Engineer: The surface to cover is a patch of helices, strands and loops on the bacterial large ribosomal subunit protein uL23. The binder is a nanobody, and numbering runs sequentially along each chain, with no antibody scheme.

Target: MQLHDVLIRPVITEKSTKLMEENKYTFRVPLTANKVQIRQAVEKIFNVKVEKVATIRVLGKTKRMGRTQGKRSDYKKAIVTLKAGESITLFEGV

Starting binder: QVQLVESGGGLVQAGGSLRLSCAASGSISSTWLTGWYRQAPGKQRELVATITSAGSTDYADSVKGRFTISRDNAKNTVYLQMNSLKPEDTAVYYCRHFDYGSEDGGSYWGQGTQVTVSS

Computed backbone of the complex, before any changes:
Amino acid sequence: MQLHDVLIRPVITEKSTKLMEENKYTFRVPLTANKVQIRQAVEKIFNVKVEKVATIRVLGKTKRMGRTQGKRSDYKKAIVTLKAGESITLFEGV
Amino acid sequence: QVQLVESGGGLVQAGGSLRLSCAASGSISSTWLTGWYRQAPGKQRELVATITSAGSTDYADSVKGRFTISRDNAKNTVYLQMNSLKPEDTAVYYCRHFDYGSEDGGSYWGQGTQVTVSS
Repeated sequence: MQLHDVLIRPVITEKSTKLMEENKYTFRVPLTANKVQIRQAVEKIFNVKVEKVATIRVLGKTKRMGRTQGKRSDYKKAIVTLKAGESITLFEGV
Repeated sequence: QVQLVESGGGLVQAGGSLRLSCAASGSISSTWLTGWYRQAPGKQRELVATITSAGSTDYADSVKGRFTISRDNAKNTVYLQMNSLKPEDTAVYYCRHFDYGSEDGGSYWGQGTQVTVSS
């Protein structure tokens, strides 16, 4: 898994936006990504130092497809805490 | 939907320079990462350079010191300055924007621009 494939996208919600006030940034990552890979990706891509990585496996929601039921794939979120004095600017005004 | 248009490719002698442009049809304020990639005939597409929305850059070892990626938010454009070009830099060059607003995994590609370096 190449470094730039570890971070699928930032997760921007009301909850994750509040976490940014605590210097915590939330990303969707592949299920196969581990904390070391996630730390390395964030540090290299954003040129920051990471204090802590927490991962959360999110269960896929069930959806109905005609007469059958399908389940969307599970995914993983990473909550990355940066060291003091570090920050990531994802967008202007956020 | 934002569209990307690459330009600036062409034929150049070894040792020469080109500047590639990746112009977006709209604002790139939601683009958190941009990558330049290249694909030579018969080879897999490989990452060349990345730039974040904060201006942090990274390069493949094969291009470090020769290529510079930059981003101009006012023009909604990302550039790749390619200096000291070598024949092995010959490839189709693609830009890829990673955007948090896209349902399809948050990224999209330009059409590519050909770079040919003659010896």

Analyst: Every structure and outcome here is a computed prediction, untested by experiment.

Engineer: The first round is Y100L, in the binder's CDR3 loop. The start has no reliable pose, so its Tyr100 has no known partners. Is this version a better binder?

Analyst: No, it is predicted to be poorer. It has no reliable pose either, so contacts cannot explain the difference. The start remains the working design.

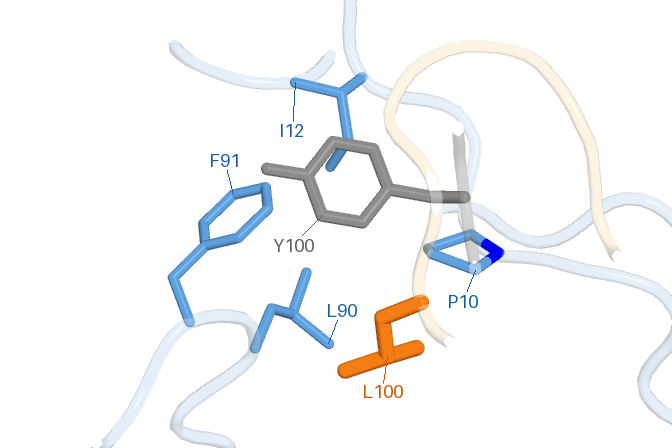
Y100L near target Pro10, Ile12, Leu90 and Phe91, with the old side chain gray, the new one orange and target residues blue. Dashes in these pictures mark polar contacts in a single prediction; some don't hold up in repeat predictions, and the text doesn't count them.

Engineer: Suppose A54G/D58S goes into CDR2, where neither old residue has an assignable contact. What happens to binding?

Analyst: It is predicted to improve greatly, and this becomes the working design. A definite pose appears, with binder Gly54 hydrogen bonding backbone to backbone with target Leu90. Binder Ser58 bonds to the backbone of target Lys44 and rests against Phe46 and Asn47. Dropping a methyl group and a charge may let the loop settle closer, though neither replacement can take sole credit.

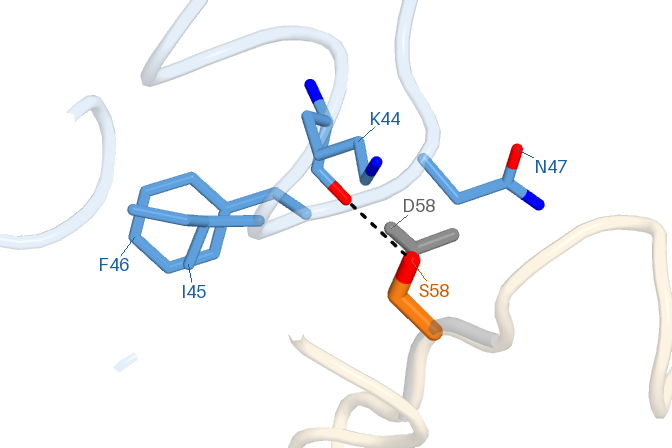
D58S near target Lys44, Ile45, Phe46 and Asn47, with the old binder laid onto the new pose.

Engineer: S56M replaces a CDR2 serine that hydrogen bonds to the backbone of target Thr89. Is the variant stronger or weaker?

Analyst: Stronger, by prediction, and it is carried forward. Binder Met56 lies against target Phe46, Ile88 and Thr89. Binder Trp32 also gains contact with target Leu90, while binder Ser58 leaves target Asn47. A flexible nonpolar chain probably gains more from this greasy patch than the hydroxyl gains from its bond.

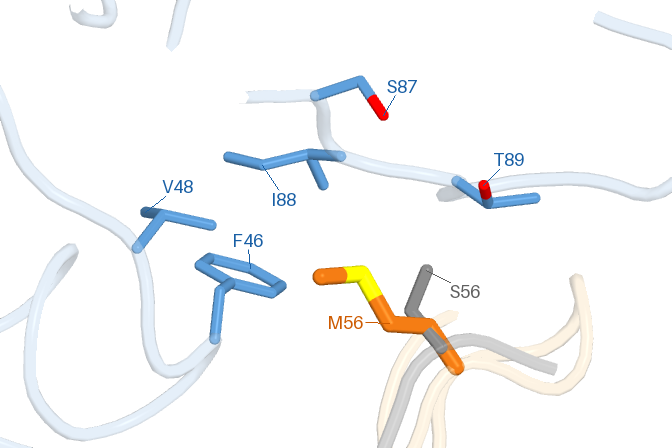
S56M among target Phe46, Val48, Ser87, Ile88 and Thr89.

Engineer: Binder Arg96, in CDR3, forms a salt bridge with target Asp5. Is R96N a poorer binder?

Analyst: Yes, far poorer as modelled, so arginine stays. The variant cannot be placed with confidence. Asparagine is short and neutral, and presumably cannot stand in for a positive charge reaching the aspartate.

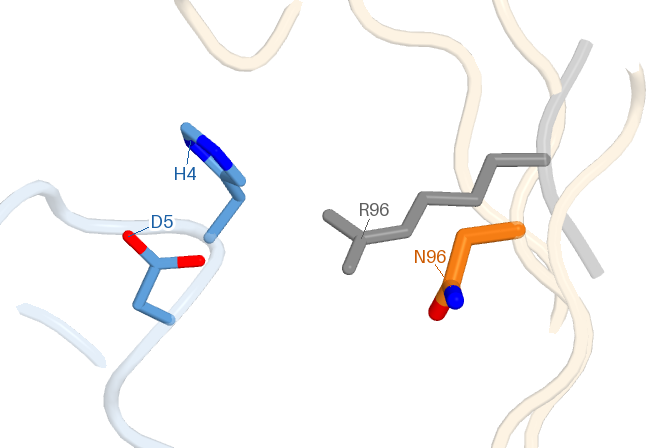
R96N beside target His4 and Asp5.

Engineer: R96K/Y100L changes that same bridging arginine and binder Tyr100, which now touches target Phe91. What is the effect?

Analyst: Positive, with a large predicted gain, and both join the working design. Binder Lys96 keeps the bridge to target Asp5 and bonds to the His4 backbone. Binder Leu100 nestles against target Arg9, Pro10, Ile12 and Phe91, its backbone bonding to Arg9. Elsewhere, binder Leu47 meets target Leu3 and Ile45, binder Thr50 also meets that isoleucine, and binder Ser58 loses its hydrogen bond.

The whole face seems to sit more snugly. Since Y100L alone sets the starting binder back, any benefit from leucine probably depends on the surrounding sequence.

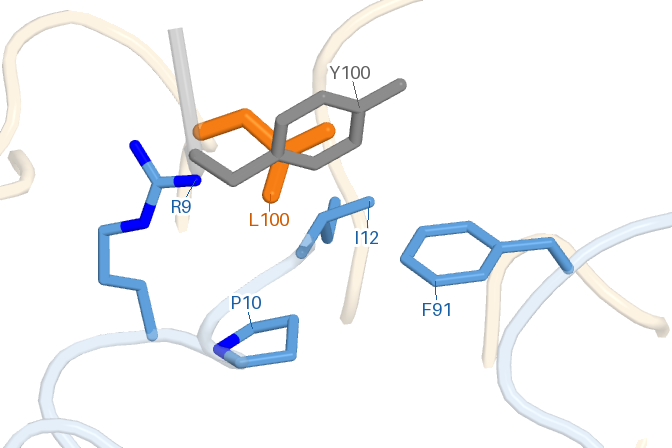
Y100L with target Arg9, Pro10, Ile12 and Phe91.

Engineer: In CDR3, binder Glu103 hydrogen bonds through its backbone to target Arg28. Does E103D push affinity up or down?

Analyst: Neither direction, the prediction suggests, so glutamate stays. Aspartate makes the same backbone bond, which is probably why shortening the side chain matters little.

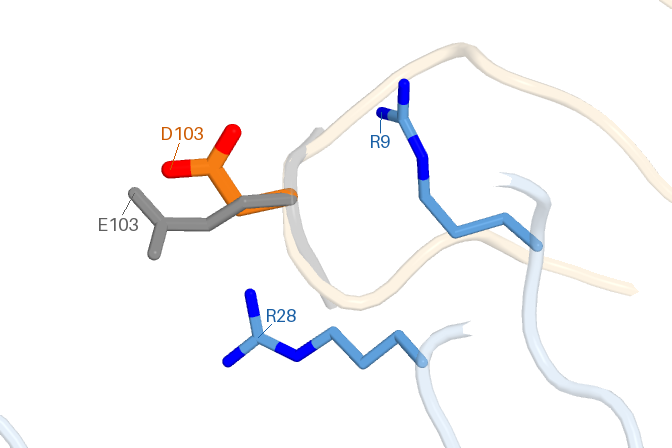
E103D near target Arg9 and Arg28.

Engineer: F98I/S102K alters two CDR3 residues: Phe98 leans on target His4, and the backbone of binder Ser102 bonds to target Arg9. Is this version better than the working design?

Analyst: No, it is predicted to be much poorer and is dropped. No dependable pose remains. Isoleucine lacks a flat ring to lay against histidine, and lysine may repel the target's arginine, but the two effects cannot be separated.

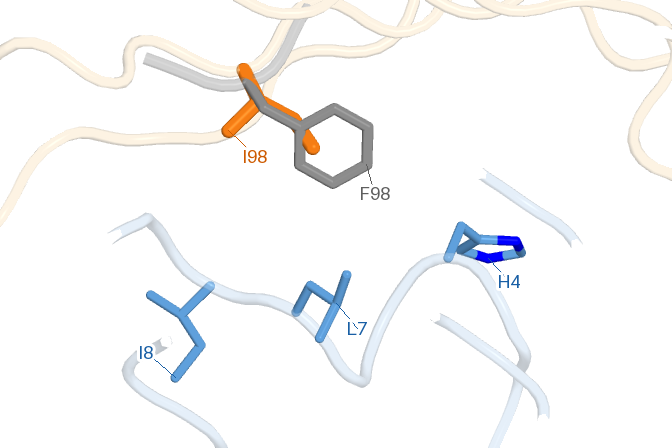
F98I near target His4, Leu7 and Ile8, with the variant laid onto the earlier design's pose.

Engineer: Binder Gly54 pairs with the backbone of target Leu90, and binder Leu100 covers target Arg9, Pro10, Ile12 and Phe91. What would G54D/L100V do to binding?

Analyst: It would be expected to weaken sharply, so neither is kept. The binder's placement becomes uncertain. Aspartate may crowd the close backbone approach, and valine may be too short to span its patch.

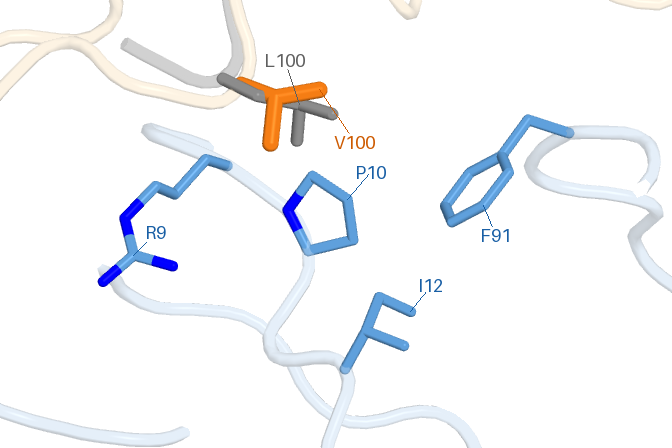
L100V with target Arg9, Pro10, Ile12 and Phe91.

Engineer: In the binder, CDR1's Leu33 touches target Ile45, and CDR2's Ser53 uses both backbone and hydroxyl to bond to the backbone of target Leu90. Which describes L33A/S53Y, stronger or weaker?

Analyst: Much weaker in the prediction, and the working design stands. There is no trustworthy pose to inspect. Alanine plausibly gives up nonpolar contact, while tyrosine cannot put its hydroxyl where serine does.

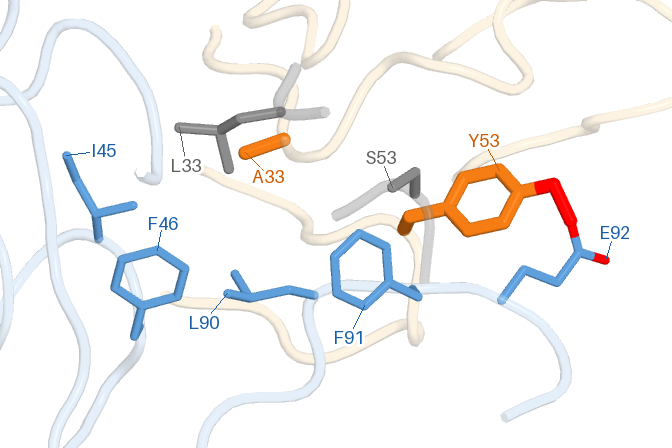
L33A/S53Y with target Ile45, Phe46, Leu90, Phe91 and Glu92.

Engineer: Binder Asp104, in CDR3, makes a salt bridge with target Arg28. Is D104P a poorer binder?

Analyst: Yes, by a wide computed margin, so aspartate stays. The variant finds no convincing pose. Proline removes the charge and restricts the backbone, and either could be responsible.

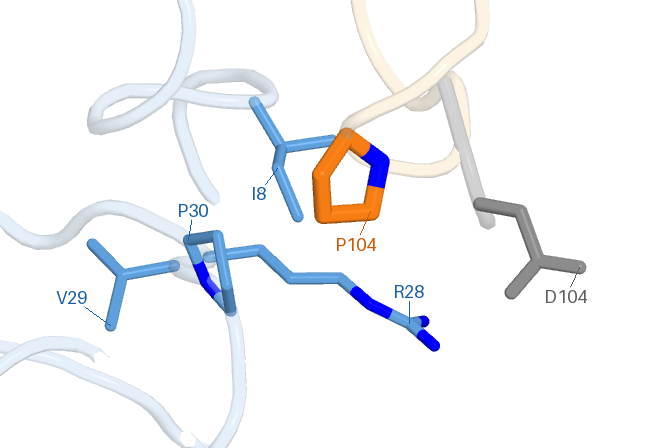
D104P near target Ile8, Arg28, Val29 and Pro30, with the variant laid onto the earlier design's pose.

Engineer: G54A/L100Y restores two starting residues, replacing the glycine bonded to target Leu90 and the leucine lying between target Arg9 and Phe91. What is the effect?

Analyst: Strongly negative, as predicted, and it is set aside. Binder Ala54 has no lasting contact, and binder Tyr100 only grazes target Arg9, Pro10 and Ile12. Binder Ser53 also loses its backbone pairing with target Leu90. Added bulk at either site may hold the loops off the surface.

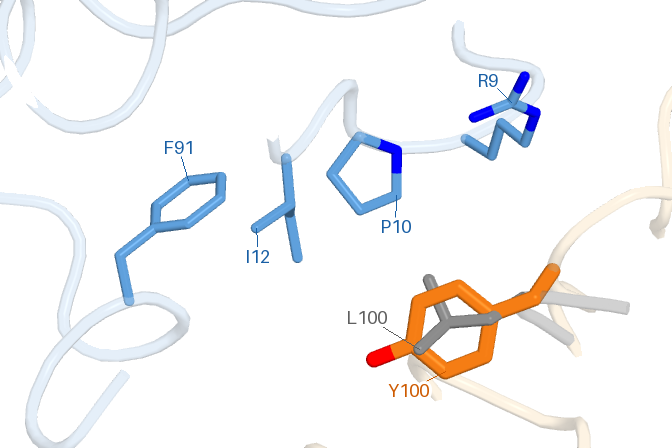
L100Y with target Arg9, Pro10, Ile12 and Phe91.

Engineer: Binder Ser58 rests on target Phe46, and binder Lys96 holds target His4 and Asp5. Does S58N/K96N move affinity up or down?

Analyst: Far down, by prediction, so both old residues stay. No clear pose survives. That echoes R96N and suggests the lost positive charge again, although S58N may contribute.

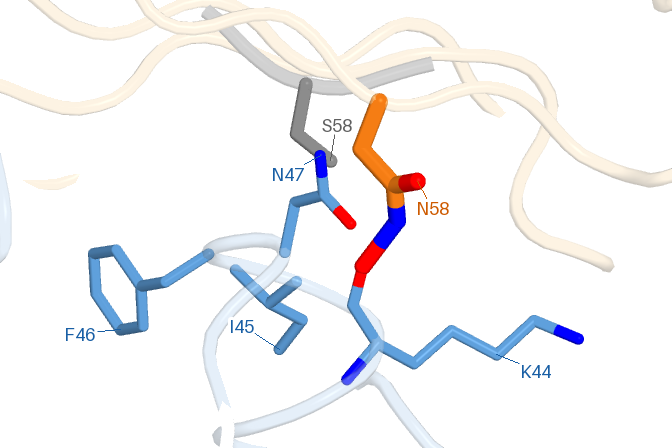
S58N near target Lys44, Ile45, Phe46 and Asn47.

Engineer: G54N changes only the glycine paired with the backbone of target Leu90. Is that a better binder?

Analyst: No, it is modelled as poorer, and glycine stays. Binder Asn54 keeps the bond and adds contact with target Thr89 and Phe91. However, binder Met56 loses target Phe46, and binder Leu100 loses target Ile12. Making room for a side chain here seems to cost nonpolar packing elsewhere.

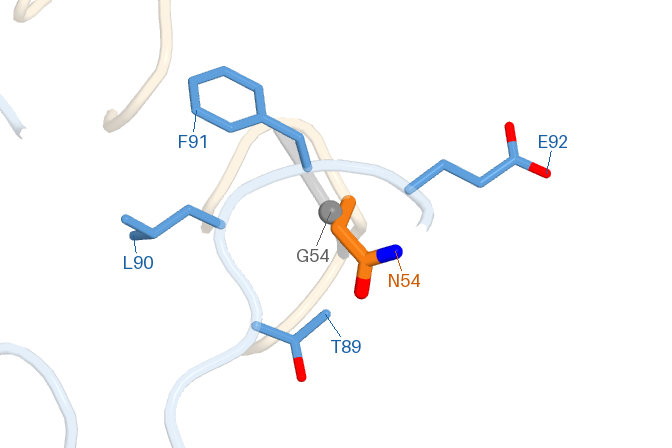
G54N beside target Thr89, Leu90, Phe91 and Glu92.

Engineer: Binder Trp32, in CDR1, contacts target Arg9, Pro10, Phe27 and Leu90, while binder Met56 contacts target Phe46, Ile88 and Thr89. Suppose W32Y/M56T is introduced. What happens?

Analyst: Binding is expected to weaken greatly, and the pair is discarded. The pose is unresolved. Both new residues are smaller and carry a hydroxyl, so they may cover these largely nonpolar surfaces less well.

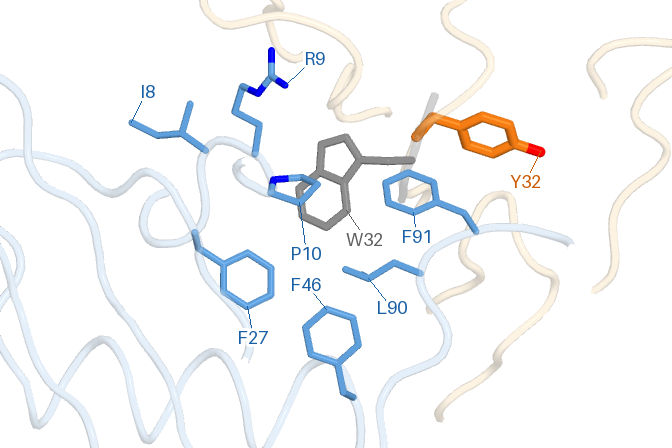
W32Y near target Arg9, Pro10, Phe27 and Leu90, with the variant laid onto the earlier design's pose.

Engineer: W32Y/L100F replaces that tryptophan and the leucine that shares target Arg9 and Pro10 with it. Stronger or weaker?

Analyst: Far weaker, as computed, leaving the working design unchanged. Again no pose is credible. Tyrosine may cover too little, or phenylalanine may be too bulky. W32Y appears in both of these rounds but never alone, so its share is uncertain.

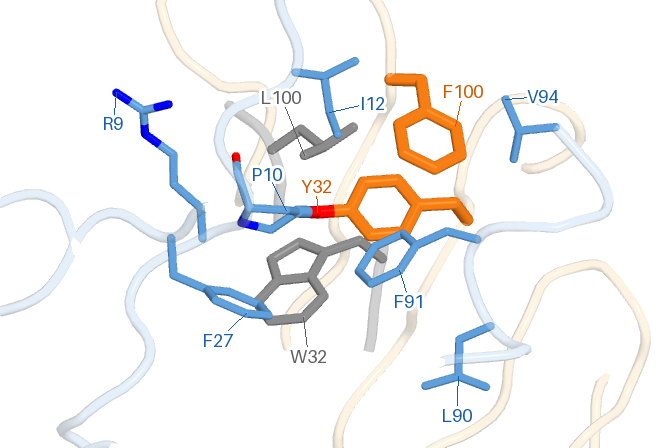
W32Y/L100F among target Arg9, Pro10, Ile12, Phe27, Leu90 and Phe91.

Engineer: S53N/G54N changes both CDR2 residues that bond to the backbone of target Leu90. Is it a poorer binder?

Analyst: Yes, much poorer by prediction, and it is not adopted. Binder Asn53 merely brushes target Leu90 and Val94. Binder Asn54 touches target Thr89 and Leu90 and bonds to the Thr89 backbone, while binder Ser58 regains its bond to target Lys44. These gains apparently cannot repay the lost backbone pairing.

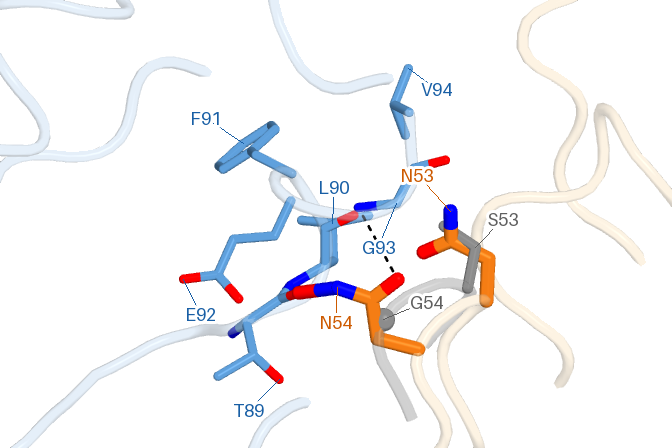
S53N/G54N along the target stretch from Thr89 to Val94.

Engineer: F98Q/D104G replaces the ring against target His4 and the acid bridging to target Arg28. The effect?

Analyst: Negative, with a large predicted loss, so neither is retained. The binder has no settled position. Losing the aromatic contact, losing the charge or loosening CDR3 could each contribute.

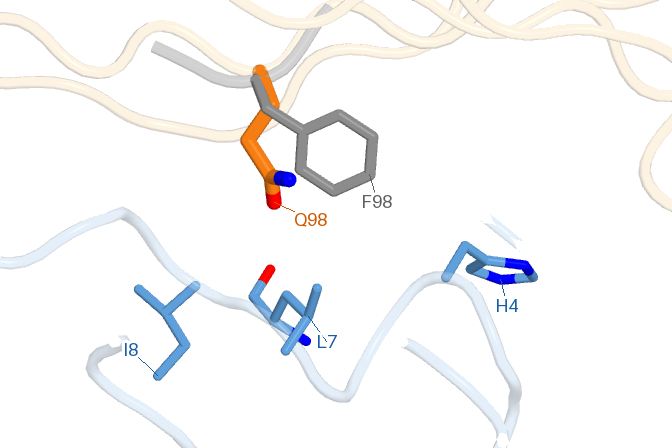
F98Q near target His4, Leu7 and Ile8, with the variant laid onto the earlier design's pose.

Engineer: Which design is best overall?

Analyst: The one carrying A54G/S56M/D58S/R96K/Y100L. It is predicted to bind far better than the start, with a confidently modelled interface.

Final binder: QVQLVESGGGLVQAGGSLRLSCAASGSISSTWLTGWYRQAPGKQRELVATITSGGMTSYADSVKGRFTISRDNAKNTVYLQMNSLKPEDTAVYYCKHFDLGSEDGGSYWGQGTQVTVSS

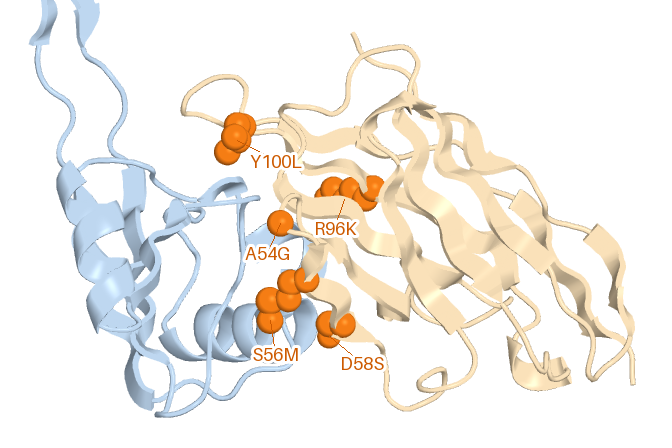
The whole final complex, with the target pale blue, the binder pale orange and side chains that differ from the start as orange spheres.

Engineer: What does this target want from a binder?

Analyst: The predictions favor small residues at binder 53 and 54, serine and glycine, paired with the backbone of target Leu90. They favor nonpolar cover nearby: binder Met56 on target Phe46 and Ile88, and binder Trp32 and Leu100 around target Pro10. Binder Leu33 and Leu47 cover target Ile45, binder Ser58 sits by target Phe46, and the rings of binder Tyr37, Phe98 and Trp109 gather around target His4. They also favor complementary charges, with binder Lys96 facing target Asp5 and binder Asp104 facing target Arg28.

The evidence is clearest at binder 54, 56, 96 and 104, where single replacements shift the outcome; the other preferences rest on paired replacements or contacts alone. Binder 103 accepts either acid. The predictions argue against a side chain at 54, a short neutral residue at 96 and proline at 104, and, less certainly, against bulk at 53, shrinking the nonpolar anchors or exchanging leucine at 100 once the pose is established.